Shaping a minibinder against F-box and leucine rich repeat protein 13

One phenylalanine, on a helix near the target's N-terminus, lay between a helix and a strand of the starting binder and touched both. The target was F-box and leucine rich repeat protein 13 from Archelosauria, possibly just one domain of it, and the binder had 84 residues. All structures and outcomes here were computed, with each effect judged by comparing scores for predicted interfaces, and nothing was measured.

The target sequence: MFVTVFQRFCQGAKDLEYCDVSYCFQLTNETVKALAFNCRQLTSLNIAGCHKMTDLCIQYLSGVCHYLHFLDISGCVHLTDKTLKYLWKGCTQLRILKMLYCKNITKQAVLKYSVKLEKQEYNDADPPSWLGYDSAGSVLTLNKKSRPGSEKAKSLSQNENKEAT

The starting binder: GKPLKVITVTKEDVVKLFGGSDDPAKLAEAVKKHGADTVLEKLMENSKDMRNLPDDAKELIREFIKENIKSGRFSFLKLRQRAN

Co-folded model of the target and the binder:
Amino acid sequence: MFVTVFQRFCQGAKDLEYCDVSYCFQLTNETVKALAFNCRQLTSLNIAGCHKMTDLCIQYLSGVCHYLHFLDISGCVHLTDKTLKYLWKGCTQLRILKMLYCKNITKQAVLKYSVKLEKQEYNDADPPSWLGYDSAGSVLTLNKKSRPGSEKAKSLSQNENKEAT
Amino acid sequence: GKPLKVITVTKEDVVKLFGGSDDPAKLAEAVKKHGADTVLEKLMENSKDMRNLPDDAKELIREFIKENIKSGRFSFLKLRQRAN
């Protein structure tokens, strides 16, 4: 099972700085708990498209990952204004926050809690169908028409800390 | 300084292995057809860095590939850490 093996990997990877698990639909709040509590030096996290996440995962993350500079929660449709309050309290070094398709985060909360950010991306639009789930977090059937022509999920896979290649 | 250990499995890596189509359904079908062990072997053939990963990292990549086969959806795995 990927989730179990990932959690075990985190236990041996205390120095993890960068994690991109975008579009991993099986990940849950417990996955983020294991990642955050084991990998407290994390500076960059991308959980875009991880549609099972609720504010609880952000509460875990912000409670221990105080060096976080980048977070992408785009398409995490169940997150609410509480997420921003948790990040404001616990992730005081956060500089870049991406919140596309976060229908349950209000513009008012974004304005209130994002004053220290260098860059933010936000909308409260419905997730587009090529993300693979709807605004209620229900997974859509994958088929040949599931992807727009030239459009990619680049806003959800945008790498702020590109790996040296 | 400490060298960074990088684990990267992206859609681009898998697209490259199977002829360059980024159609998710075609990618999922190709991954399902070959199986997780074969995909991992092909990734290692094309990357010395992948071949030099420790066994726990290789196990993680294998289970990631199995999850993509099971779901029929392609996701991302990119991890970076300092070496001990």
């Amino acid at each position: 099972m990927f989730v179990t093996v990932f959690q075990r990997f985190c236990q041996g990877a205390k120095d993890l700085e960068y994690c991109d698990v975008s579009y991993c639909f099986q990940l849950t709040n417990e996955t983020v708990k294991a990642l955050a509590f084991n990998c407290r030096q994390l500076t960059s996290l991308n959980i875009a498209g991880c549609h099972k996440m609720t504010d609880l995962c952000i509460q875990y993350l912000s409670g221990v990952c105080h060096y976080l500079h980048f977070l992408d929660i785009s398409g995490c449709v169940h997150l609410t204004d509480k997420t921003l309050k948790y990040l404001w309290k616990g992730c005081t070094q956060l500089r870049i926050l991406k919140m596309l398709y976060c229908k349950n985060i209000t513009k008012q909360a974004v304005l209130k809690y994002s004053v220290k950010l260098e860059k933010q991306e936000y909308n409260d639009a419905d997730p587009p169908s090529w993300l693979g789930y709807d605004s209620a977090g229900s997974v859509l059937t994958l088929n040949k028409k599931s992807r727009p022509g030239s459009e990619k999920a680049k806003s959800l896979s945008q790498n702020e800390n590109k790996e040296a290649t | 300084g400490k060298p960074l250990k990088v684990i990267t499995v992206t859609k681009e890596d898998v697209v490259k292995l199977f002829g360059g189509s980024d159609d998710p359904a075609k990618l999922a079908e190709a991954v399902k057809k070959h199986g997780a062990d074969t995909v991992l072997e092909k990734l290692m053939e094309n990357s010395k860095d992948m071949r030099n990963l420790p066994d726990d990292a290789k196990e993680l990549i294998r289970e990631f590939i199995k999850e993509n086969i099971k779901s029929g959806r392609f996701s991302f795995l990119k991890l970076r850490q300092r070496a001990n």

That phenylalanine was the target's F9. Together with F2, V5 and F6, it formed an oily patch under L60 of the binder's fourth helix. Nearby, the binder's second strand paired backbone to backbone with the target's strand at E17 to D20. Each variant was made from the running best and compared with it.

The first variant combined F76->H, in the loop before that binder strand, with Q81->S, within it, and predicted affinity rose. F76 had leaned on the target's Y23. Histidine gave that up, but kept the backbone hydrogen bond to the target's S22 and added another bond to it, plausibly through its polar ring. The shorter S81 still touched the target's D15 but no longer L16. Neither swap could be credited alone, and both entered the running best.

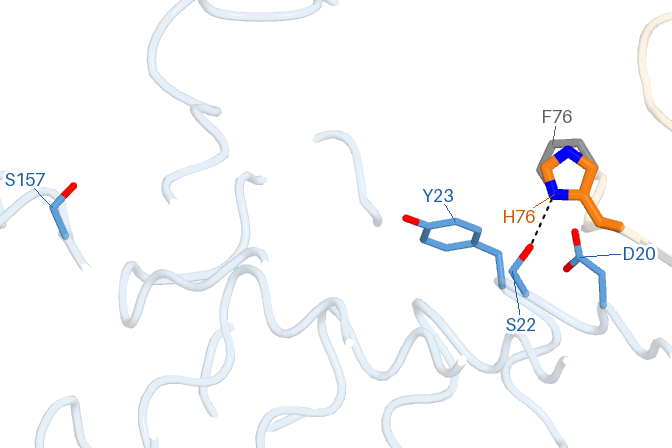
F76->H near the target's D20, S22 and Y23, with the old side chain gray, the new one orange and target residues blue. Throughout, dashed lines are the polar contacts of just the one model drawn; some don't hold up in repeat predictions, and the text doesn't count them.

A25->K, in the binder's second helix, left predicted affinity about level. Neither side chain made steady contact with the target. The pose shifted, trading some contacts for others, and the swap was set aside.

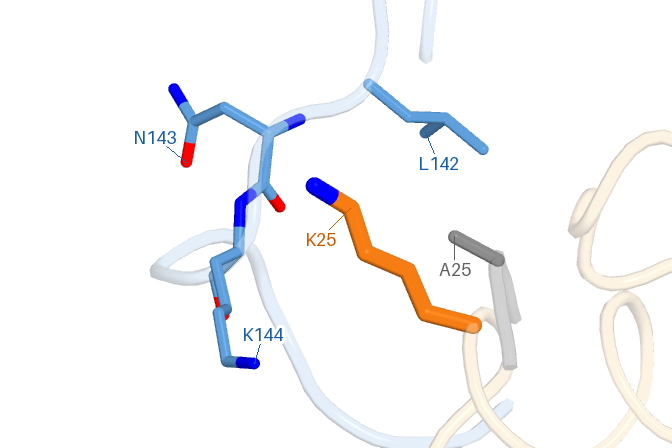
A25->K with the target's L142, N143 and K144.

With E67->A, in the fourth helix, the modelled interaction was essentially unchanged. Glutamate had rested against the target's F2 and Q26, which alanine only grazed. Those contacts apparently contributed little, and the running best stood.

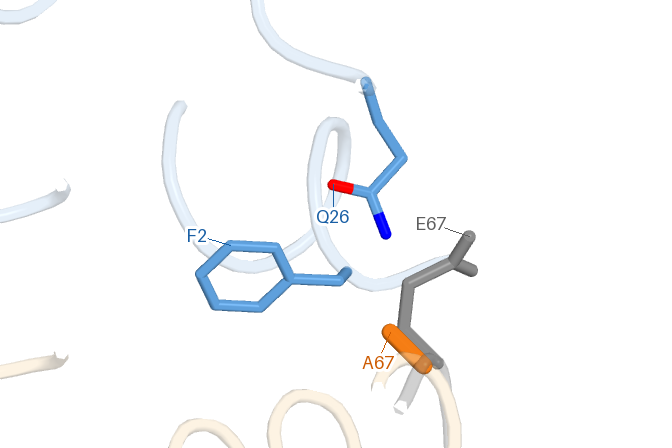
E67->A beside the target's F2 and Q26.

K78->D reversed a charge on the binder's second strand and scored about the same. Aspartate stopped packing against the target's D20 but kept the backbone bond to it and the contact with Y18. Lysine's charge therefore seemed dispensable, though the swap was not adopted.

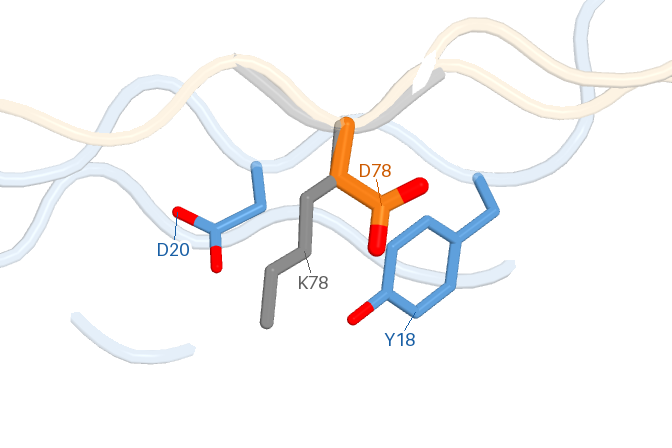
K78->D beside the target's Y18 and D20.

Next came P24->G in the second helix with L60->Q in the fourth, and predicted affinity fell sharply. The binder could no longer be placed with confidence. L60 had covered the target's F2, V5, F6 and F9, a poor setting for a polar amide, while P24 had no steady contact. Either swap could have been responsible.

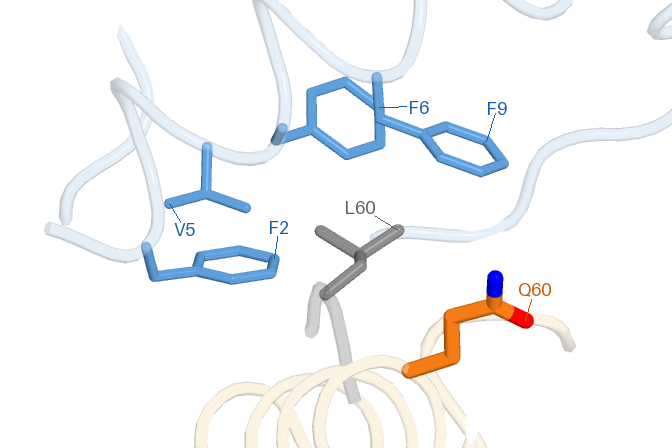
L60->Q, laid onto the earlier design's pose, with the target's F2, V5, F6 and F9.

The pairing of H76->F with K78->Q was inferior by the score. Phenylalanine lost the extra hydrogen bond to the target's S22, and glutamine lost the packing on D20, though both backbone bonds survived. Since aspartate had been tolerated at 78, losing histidine was the likelier cause.

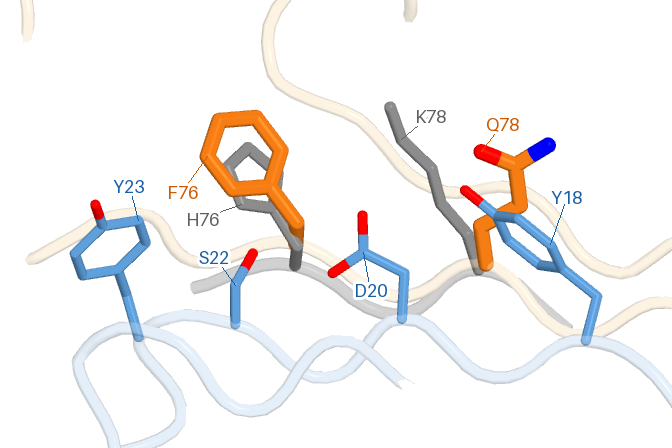
H76->F and K78->Q among the target's Y18, D20, S22 and Y23.

When S47->Q, in a binder loop, accompanied K78->R, the modelled interaction got stronger. Arginine retained lysine's contacts with the target's Y18 and D20 and added a salt bridge to D20, which suited its long reach and broad charged tip. Position 47 had no steady contact before or after. The bridge was an appealing explanation, though untested alone, and both swaps were carried forward.

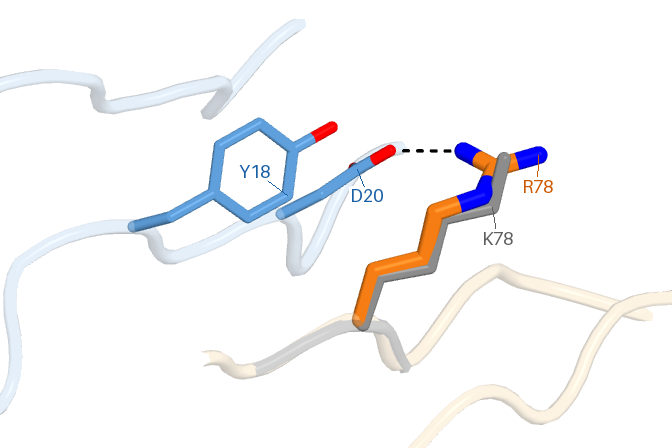
K78->R beside the target's Y18 and D20.

A57->V in the fourth helix, together with L79->M in the second strand, was expected to reduce affinity greatly. Valine, like alanine, merely brushed the target's F9. Leucine had nestled among the target's F9, L16 and C19, and methionine lost C19. A poorer fit there was plausible, but the bulkier valine might also have strained the binder's helix.

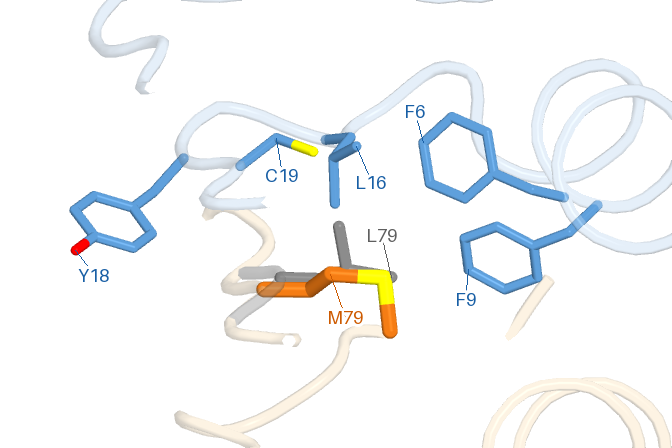
L79->M among the target's F6, F9, L16, Y18 and C19.

For S75->Y in the loop and R80->M in the strand, predicted affinity fell. Tyrosine added the target's F25 to serine's contacts with Y23 and C24, and methionine preserved the backbone bonds to E17 and Y18. However, the binder's R78 stopped packing on the target's D20, and its R82 lost a backbone bond to D15. Slightly looser strand pairing may have outweighed the new contact.

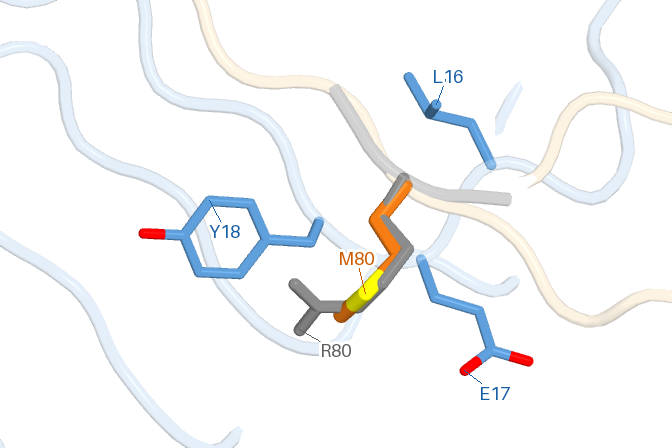
R80->M beside the target's L16, E17 and Y18.

K11->P, in the first helix, was then tried with A25->K, and the variant was superior by the score. Neither position touched the target steadily, so contacts offered no explanation. A25->K alone had been neutral in an earlier design, which pointed tentatively to the proline or the combination. Both joined the running best.

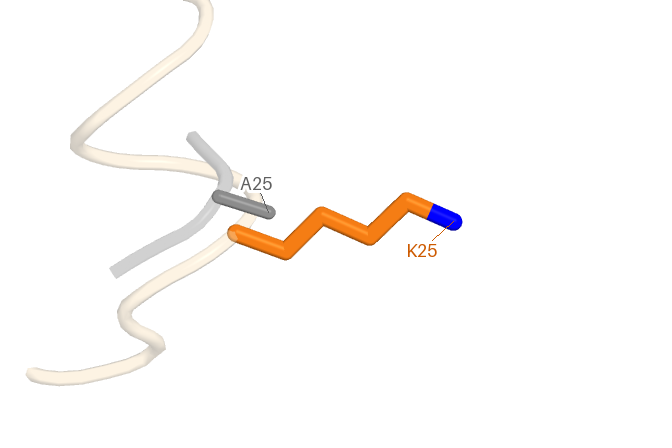
A25->K, with no target residue close enough to be drawn.

On its own, P24->A made the modelled interaction much weaker. Neither residue had a steady target contact, so proline's rigid ring may have mattered to the binder's own shape. This also meant that the earlier loss with P24->G and L60->Q could not simply be blamed on position 60.

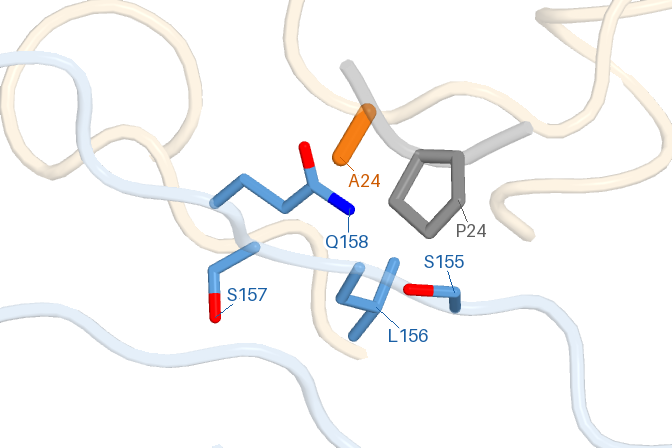
P24->A with the target's S155, L156, S157 and Q158.

Combining H76->F with L79->F sent predicted affinity steeply down. The extra bond to the target's S22 disappeared again. In the running best, L79 touched the target's F6, F9, L16 and C19, whereas phenylalanine reached only F9 and L16. A flat ring probably fitted less well than branched leucine, although either swap could have contributed.

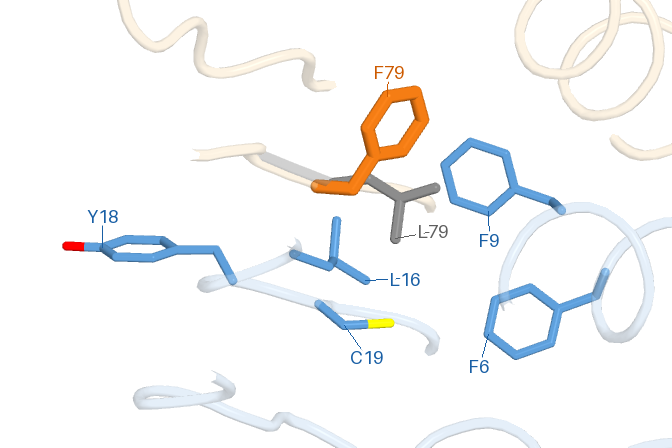
L79->F among the target's F6, F9, L16, Y18 and C19.

The single swap I7->S, in the binder's first strand, was far inferior by the score. Isoleucine had only skimmed the target's F9, and serine made no steady contact. So small a loss hardly explained the result, and isoleucine may also have supported the binder's hydrophobic core.

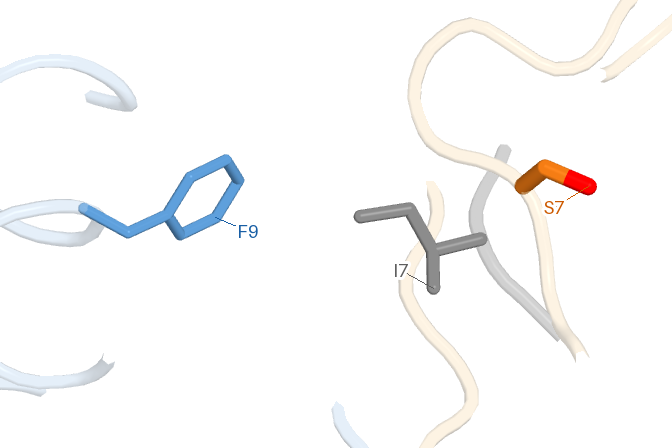
I7->S near the target's F9.

I7->K with H76->F was expected to reduce affinity substantially. Lysine lost the light touch on the target's F9, while phenylalanine traded the extra S22 bond for packing on Y23, and the pose shifted. The effects could not be separated, but they fitted a need for a nonpolar residue at 7.

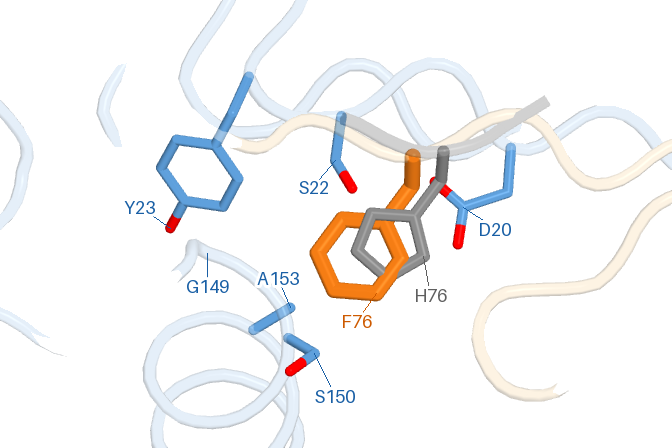
H76->F with nearby target residues, including D20, S22 and Y23.

With L79->Y alone, the modelled interaction got much weaker. Tyrosine kept the target's F9 and L16 but lost F6 and C19, and the binder's R82 let go of the target's D15 and E17. All three replacements for leucine had lost C19, suggesting that this spot required a particular shape as well as an oily side chain.

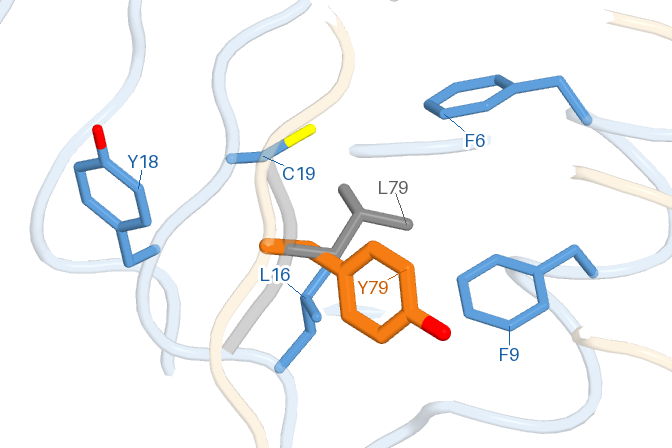
L79->Y among the target's F6, F9, L16, Y18 and C19.

A variant carrying L4->M, near the binder's N-terminus, and E63->R, in the fourth helix, was inferior by the score. Methionine still met the target's F9, and arginine still lay against M1, F2 and V5. Only the binder's E67 lost a contact, with the target's Q26, and trimming E67 had earlier cost little. The contacts left this decline unexplained.

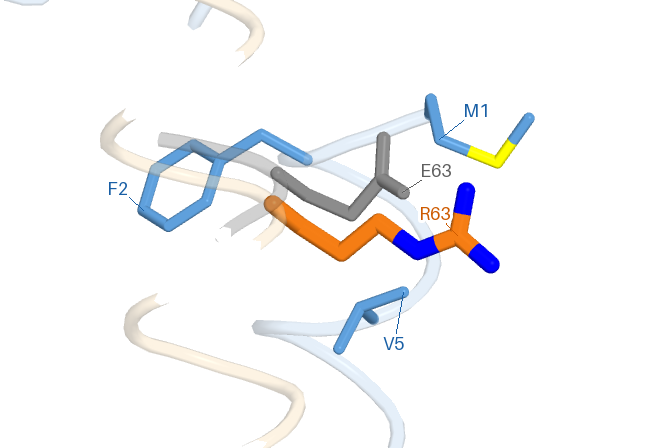
E63->R beside the target's M1, F2 and V5.

D13->T, in the first helix, raised predicted affinity and was kept. It removed a negative charge, but neither residue contacted the target steadily, so any benefit was presumably indirect.

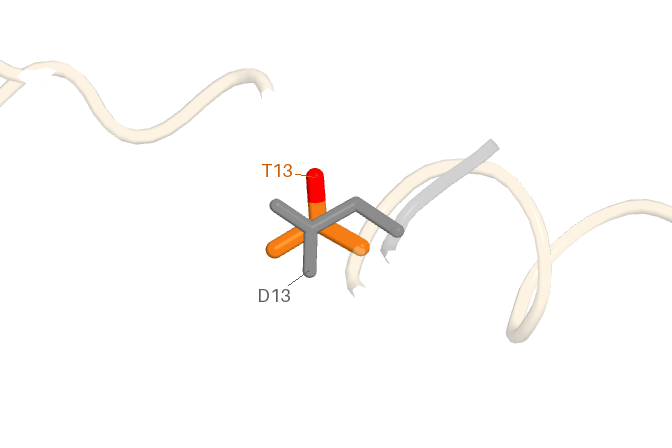
D13->T, with no target residue close enough to be drawn.

That variant was the overall best, far superior to the start by the score and with a confidently predicted interface. It carried K11->P, D13->T, A25->K, S47->Q, F76->H, K78->R and Q81->S.

Its sequence: GKPLKVITVTPETVVKLFGGSDDPKKLAEAVKKHGADTVLEKLMENQKDMRNLPDDAKELIREFIKENIKSGRFSHLRLRSRAN

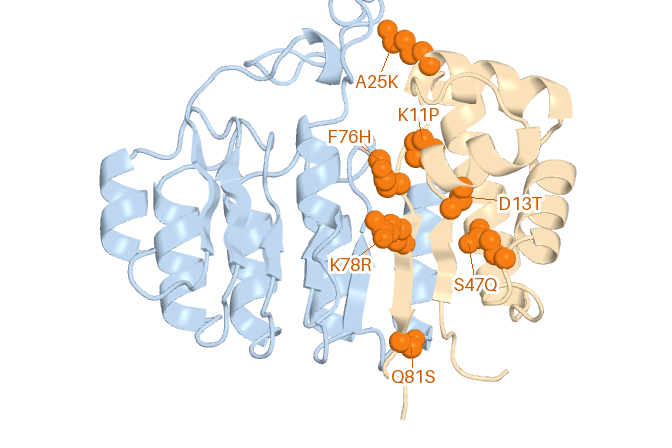
The final complex, with the target pale blue, the binder pale orange and the side chains that differ from the start as orange spheres.

For this target, the predictions favored a binder that covered the aromatic patch and paired with the neighbouring strand. Leucine at binder position 79 had the clearest support, fitting among the target's F9, L16 and C19. L60 spanned the target's F2, V5, F6 and F9, helped by the binder's L4 and F64, although it was never changed alone. Along the strand, the preferred designs kept backbone bonds from binder positions 76, 78, 80 and 82, with histidine at 76 bonding to the target's S22 and arginine at 78 bridging to D20. Both of those residues arrived alongside other swaps.

The predictions argued against aromatic rings at 79, and less directly against methionine there or phenylalanine at 76. They also disfavored polar residues at 7 and the loss of proline at 24, two binder positions that mattered despite having little or no steady contact with the target.